Scientist: The target is a bacterial cyclophilin-like domain-containing protein, with this sequence: MEGKNKINIQIGENVLTATLVENSSAEALFAMLEAGPLTIHMNDYAGMEKVGSIGKLLPTNDQHIKAKPCDLILYLGDSLVIYYESNSWNFTRLGRIEGVTQKELKMILGRGDVTAVLTPAEKETN

The starting design is a 65-residue minibinder: MLSIEEELRAAVAELKRQGASLLELIGFLREFRRERVAENPEDRDEVQEVVHEVKYELKDEFENQ

Predicted complex (target, then binder):
Amino acid sequence: MEGKNKINIQIGENVLTATLVENSSAEALFAMLEAGPLTIHMNDYAGMEKVGSIGKLLPTNDQHIKAKPCDLILYLGDSLVIYYESNSWNFTRLGRIEGVTQKELKMILGRGDVTAVLTPAEKETN
Amino acid sequence: MLSIEEELRAAVAELKRQGASLLELIGFLREFRRERVAENPEDRDEVQEVVHEVKYELKDEFENQ
Repeated sequence: MEGKNKINIQIGENVLTATLVENSSAEALFAMLEAGPLTIHMNDYAGMEKVGSIGKLLPTNDQHIKAKPCDLILYLGDSLVIYYESNSWNFTRLGRIEGVTQKELKMILGRGDVTAVLTPAEKETN
Repeated sequence: MLSIEEELRAAVAELKRQGASLLELIGFLREFRRERVAENPEDRDEVQEVVHEVKYELKDEFENQ
């Protein structure tokens, strides 16, 4: 298995690491991050996700999928979604946050709006 | 009397008339979804279907300009 791109997501004092899938949508996101940090203001939606604009339209690869806690999703081509509950719909998978449980993720995200700063993760060693 | 779809499409048409960019229109769709579902959670699936449909129409429309 080839190494996948990894990113850091800073929310407040916490830094989460996510592994991206290999598709044109995730590749486009990663290319943006290589050009500079991306700050996303995210709102809570329906008690299951935080969602915010990337500020650019990315290629979509919508499929009917079941998003799970810690999944990263591209919605409407312009929105980053961090799921902290489960939901099924037509969206594009971007990746998955690693190393935290649903409960830990919900504590880090908190209630209400969050600001996420995305950057590439350089080296990933076990 | 207006359906969710009719309300959304009317609002989108007005924003297009005002010169909204594709990105601004998609931002409106996201906010419409958030506000409408917060008011009436039982409408979630219908709102998402209509928003998704309108988004594809807008993307196609703007890419042919």

Where does it sit?

Colleague: Its helices 2 and 3 lie across strands and loops of the target. There the target offers aromatic Tyr45, Tyr75 and Trp89, hydrophobic Leu57 and Leu76, and acidic Glu49 and Asp78. Every verdict on binding comes from a predicted interface, so structures and outcomes alike are computed rather than measured.

Scientist: The binder's Arg33, in helix 2, rests against the target's Tyr45 and Tyr75 and forms a salt bridge with Glu49. Does the design bind better with R33A?

Colleague: No, it is predicted to bind worse, and the mutant has no reliable pose. Alanine offers neither the charge nor the reach of arginine, which probably explains the loss.

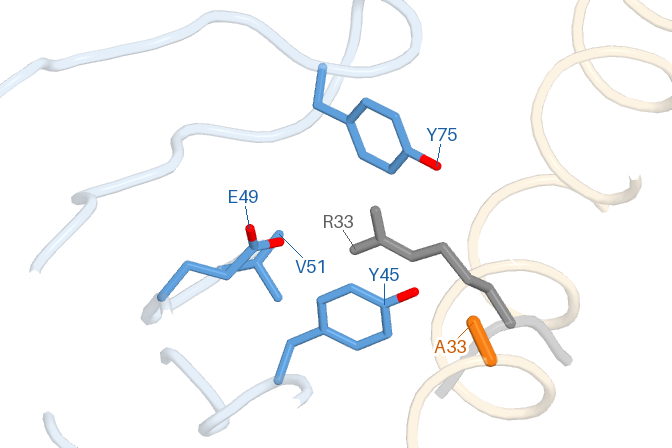
R33A, with the old side chain in gray, the new in orange, and target Tyr45, Glu49, Val51 and Tyr75 in blue. Here and below, any dashes link polar atoms that lie close in one sampled model; some don't hold up in repeat predictions, and the text doesn't count them.

Scientist: Does R33G, replacing that same arginine, reduce binding?

Colleague: Yes, predicted binding falls, again with an uncertain pose. Glycine presumably forfeits the same contacts, and may also loosen the helix.

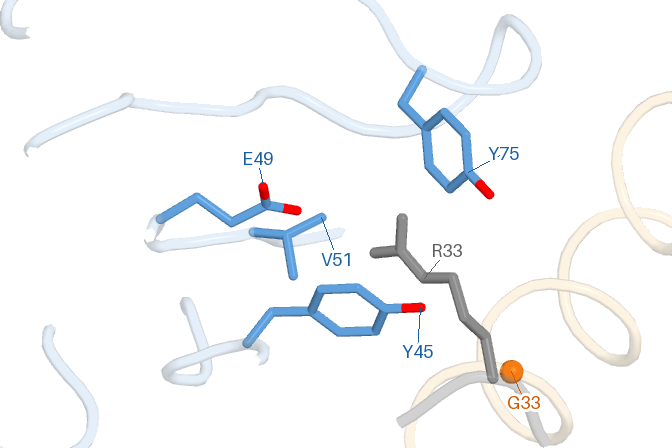
R33G beside target Tyr45, Glu49 and Tyr75.

Scientist: Next door, the binder's Arg34 leans on the target's Asn43. Is binding lost with R34W?

Colleague: Yes, it is expected to decline. The bulky ring may be hard to accommodate, but without a trustworthy pose that is a guess.

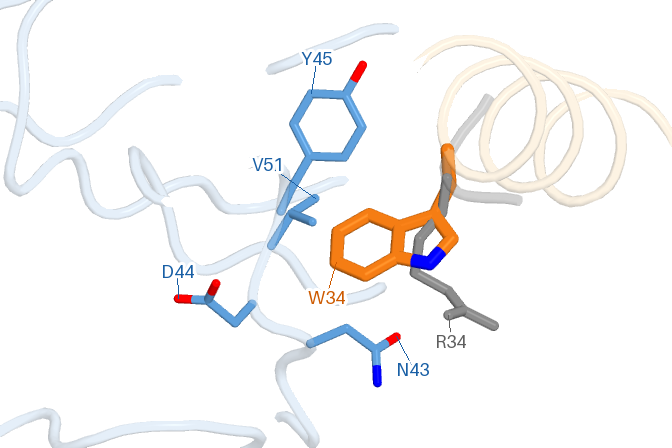
R34W near target Asn43, Asp44 and Tyr45.

Scientist: Val37, further along helix 2, sits against the target's Tyr45. Is binding better with V37L?

Colleague: No, the prediction is worse, and the mutant cannot be placed with confidence. Leucine may be too long here. The starting design remains the best so far.

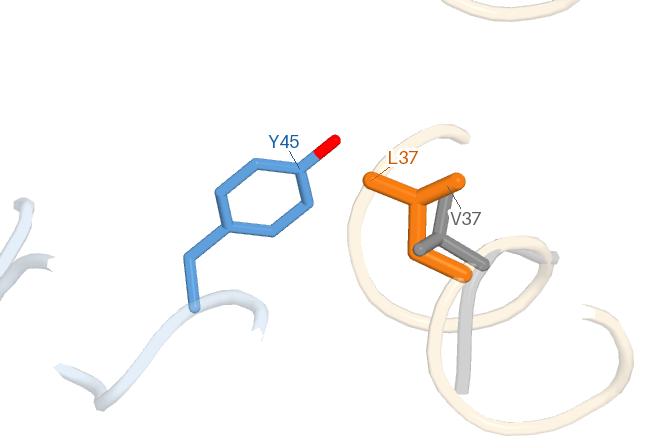
V37L laid onto the earlier design's pose, beside target Tyr45.

Scientist: In helix 3, the binder's Lys55 lies against the target's Leu76. Does K55Y reduce binding?

Colleague: No, it greatly increases predicted binding. Tyrosine still meets Leu76, and its ring probably covers that hydrophobic loop residue better than a flexible, charged lysine does. The binder's Leu23 also gains contact with target Lys56, and its Gln48 settles against target Tyr45. This mutant becomes the best design so far.

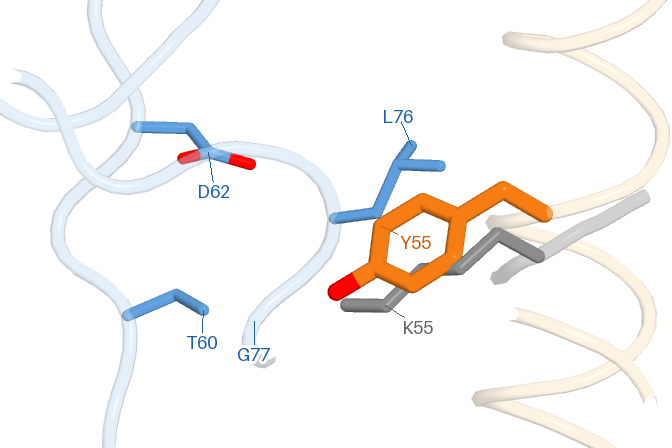
K55Y among target Thr60, Asp62, Leu76 and Gly77.

Scientist: With K55Y carried forward, the binder's Lys59, a turn further on, only grazes the target's Thr60. Is binding lost with K59E?

Colleague: Yes, computed binding declines. Glutamate grazes Thr60 too, and the binder's His52 gains contacts with target Tyr75, Trp89 and the Asn90 backbone, so the contacts don't explain the result.

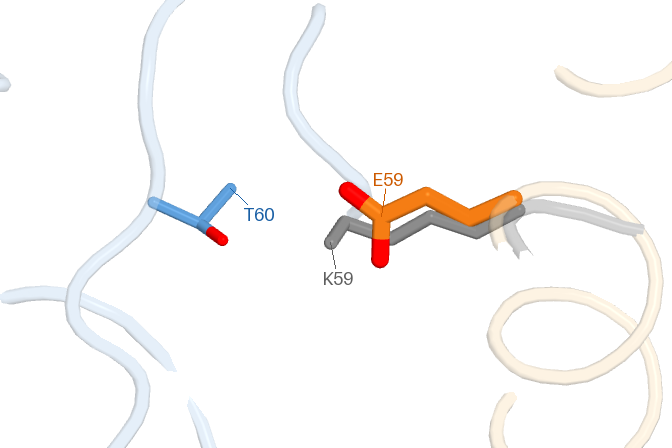
K59E next to target Thr60.

Scientist: The binder's Leu23, early in helix 2, nestles against the target's Lys56, Leu57 and Asp78. Does L23G bind better?

Colleague: No, it is predicted to be far worse. Glycine keeps only a faint touch on Leu57. The binder's Ile26 moves against that leucine, but apparently cannot make up for the missing hydrophobic side chain.

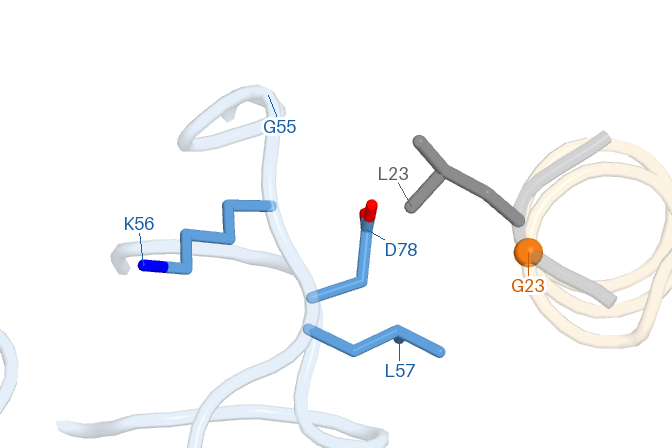
L23G facing target Lys56, Leu57 and Asp78.

Scientist: Leu29, in the same helix, just brushes the target's Leu76. Does L29Q reduce binding?

Colleague: Yes, modelled binding drops. Glutamine makes no consistent contact with the target. The leucine may supply a hydrophobic rim or help hold the binder's helices together, jobs that suit a polar amide poorly.

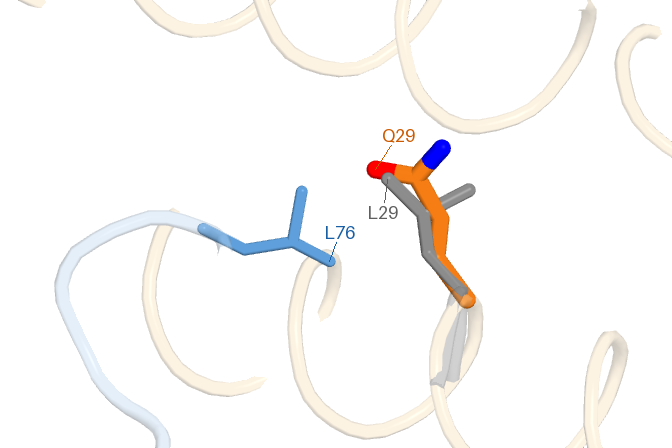
L29Q near target Leu76.

Scientist: In the best design so far, Arg33 keeps its original contacts and also hydrogen-bonds to the target's Tyr75. Is binding lost with R33A on this background?

Colleague: Yes, predicted binding declines sharply. Alanine hardly reaches target Tyr45, and the links to Glu49 and Tyr75 vanish. The binder's Gln48 lets go of Tyr45 as well, and new contacts elsewhere don't compensate. The arginine seems to organize this whole patch.

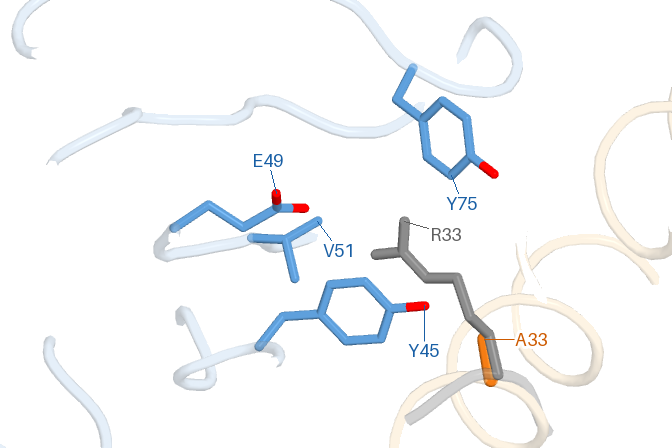
R33A with target Tyr45, Glu49 and Tyr75.

Scientist: The binder's Arg30, in helix 2, touches the target's Ser53, forms a salt bridge with Asp78 and hydrogen-bonds to Ser79. Is binding better with R30M?

Colleague: No, it is computed to be worse. Methionine lies against target Tyr75 and Leu76 instead. That nonpolar contact is probably worth less than the salt bridge and hydrogen bond it replaces.

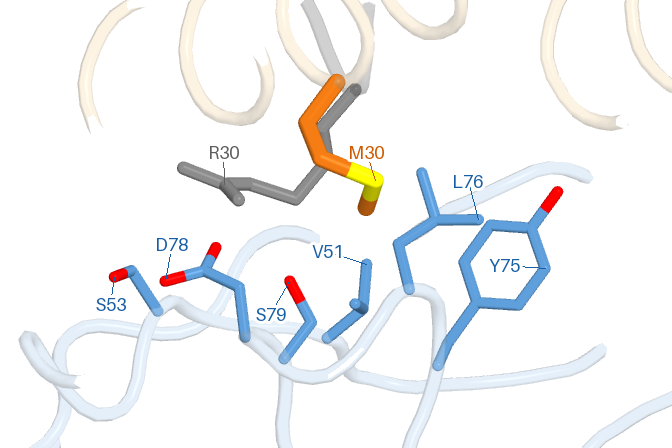
R30M among target Ser53, Tyr75, Leu76, Asp78 and Ser79.

Scientist: The binder's His52, in helix 3, hydrogen-bonds to the target's Asn90. Does H52S reduce binding?

Colleague: No, it increases predicted binding. Serine gives up that bond and tucks against target Trp89, while the binder's Gln48 loses its packing against target Tyr45. A smaller side chain may fit more comfortably beside the large tryptophan ring. The best design so far now carries K55Y and H52S.

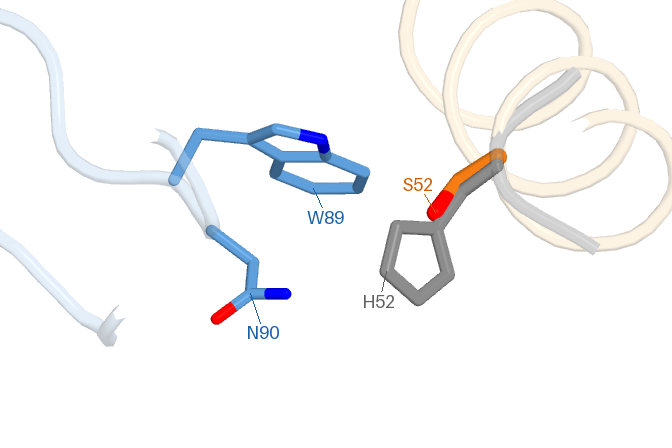
H52S beside target Trp89 and Asn90.

Scientist: In that design, Arg30 still engages the target's Ser53, Asp78 and Ser79. Is binding lost with R30L?

Colleague: Yes, it is expected to weaken. Like methionine, leucine turns to target Tyr75 and Leu76, and the binder's Arg33 loses its hydrogen bond to Tyr75. Both replacements suggest that this spot prefers a charged partner for Asp78.

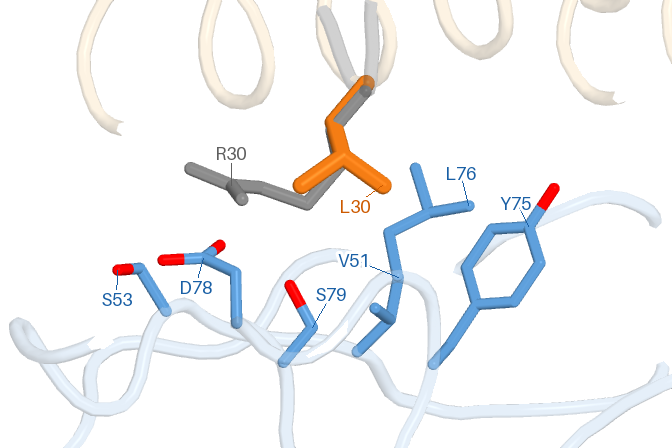
R30L with target Ser53, Tyr75, Leu76, Asp78 and Ser79.

Scientist: Back at the binder's Leu23, against target Lys56, Leu57 and Asp78, does L23E improve binding?

Colleague: No, the prediction is far worse. Of those contacts only Leu57 survives, and the binder's Arg30 and Arg33 lose their hydrogen bonds to target Ser79 and Tyr75. As with glycine, lost hydrophobic packing is the likely cause, perhaps compounded by repulsion from Asp78.

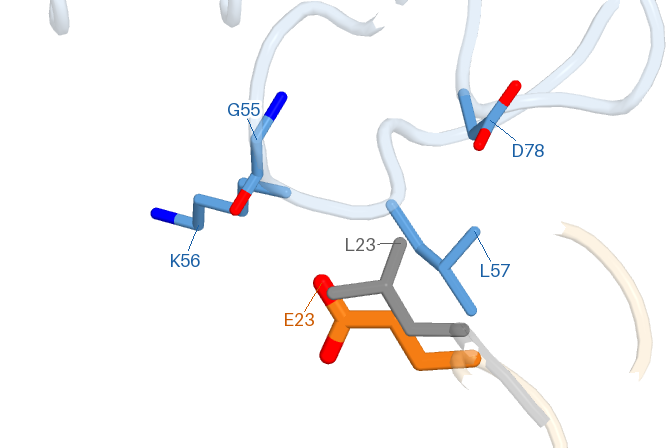
L23E facing target Lys56, Leu57 and Asp78.

Scientist: The binder's Ile26, in helix 2, contacts the target's Leu76 and Asp78. Does I26Y reduce binding?

Colleague: No, predicted binding holds about level. Tyrosine rests on target Leu57 instead, plausibly trading one patch for another of similar value. With no clear gain, isoleucine stays.

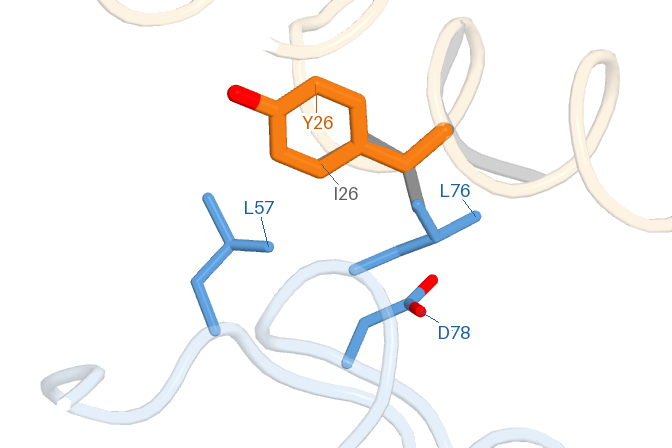
I26Y among target Leu57, Leu76 and Asp78.

Scientist: The binder's Val37 still sits against target Tyr45. Is binding lost with V37L now?

Colleague: Yes, computed binding falls steeply. Leucine leaves Tyr45 and only skims target Ala46 and Met48. The binder's Arg33 also loses Tyr45, while its Arg30 shifts from target Ser53 onto that tyrosine. The longer side chain seems to upset the seating of helix 2.

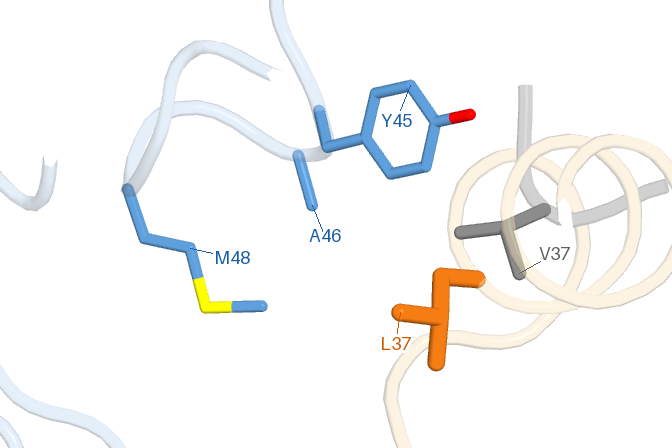
V37L near target Tyr45, Ala46 and Met48.

Scientist: The binder's Arg44, in helix 3, makes only glancing contact with target Tyr45, Ala46 and Met48. Does R44N bind better?

Colleague: No, it is predicted to bind far worse. Asparagine hydrogen-bonds to Tyr45, but the binder's Gln48 loses its own bond there, and its Arg33 loses the bond to target Tyr75. The new bond may come at the expense of a more useful network.

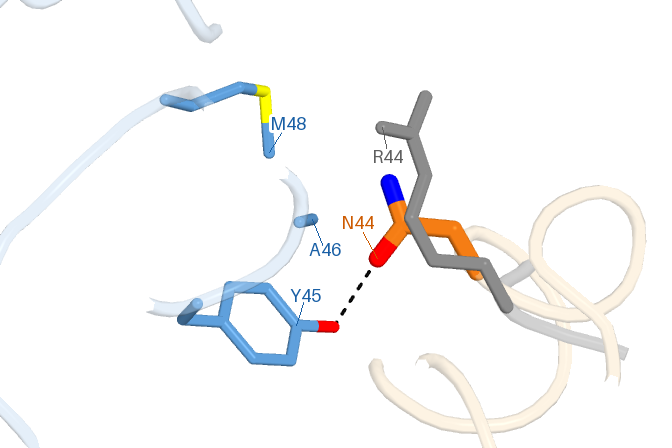
R44N beside target Tyr45, Ala46 and Met48.

Scientist: The binder's Arg34 still leans on target Asn43. Does R34W reduce binding in the best design so far?

Colleague: Yes, modelled binding is reduced. Tryptophan keeps Asn43, adds target Tyr45 and hydrogen-bonds to the backbone of target Asp44. These richer contacts don't explain the decline, though the edit also hurts the starting design.

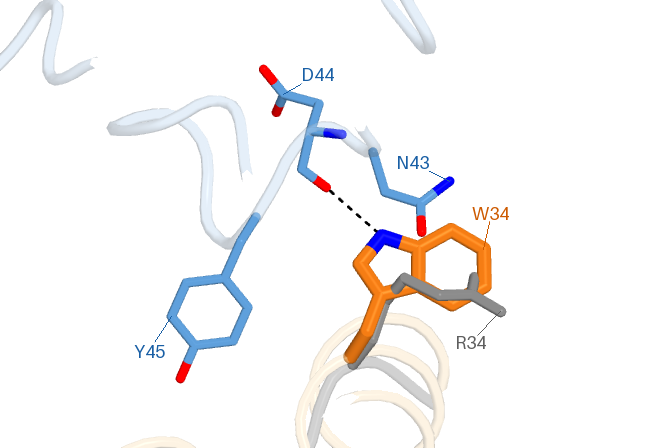
R34W with target Asn43, Asp44 and Tyr45.

Scientist: Which design is best overall?

Colleague: The one carrying K55Y and H52S. It is predicted to bind far better than the start, with a confidently modelled interface. Its sequence is: MLSIEEELRAAVAELKRQGASLLELIGFLREFRRERVAENPEDRDEVQEVVSEVYYELKDEFENQ

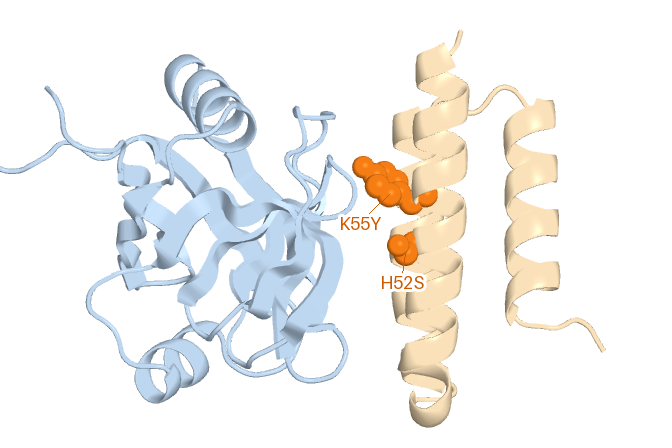
The final complex, with the target pale blue, the binder pale orange, and the K55Y and H52S side chains as orange spheres.

Scientist: What does this target want from a binder?

Colleague: On helix 2, the predictions favor arginines at positions 30 and 33, paired with the target's Asp78 and Glu49, with Arg33 also lying against target Tyr45 and Tyr75. They favor hydrophobic Leu23 at the target's Leu57 loop and compact Val37 at its Tyr45. Binder position 26 accepts either isoleucine or tyrosine.

On helix 3, they favor tyrosine at 55 over the target's Leu76 and a small serine at 52 beside its Trp89. The binder's Gln48 and Tyr56 add hydrogen bonds, and its Leu22 adds packing from helix 2, though no mutant tests those three.

The predictions argue against stripping the side chain at binder position 33, making 30 nonpolar, putting glycine or glutamate at 23, lengthening 37 or placing tryptophan at 34. They also favor keeping the binder's Leu29, Arg44 and Lys59, since a residue that scarcely meets the target can still be costly to replace.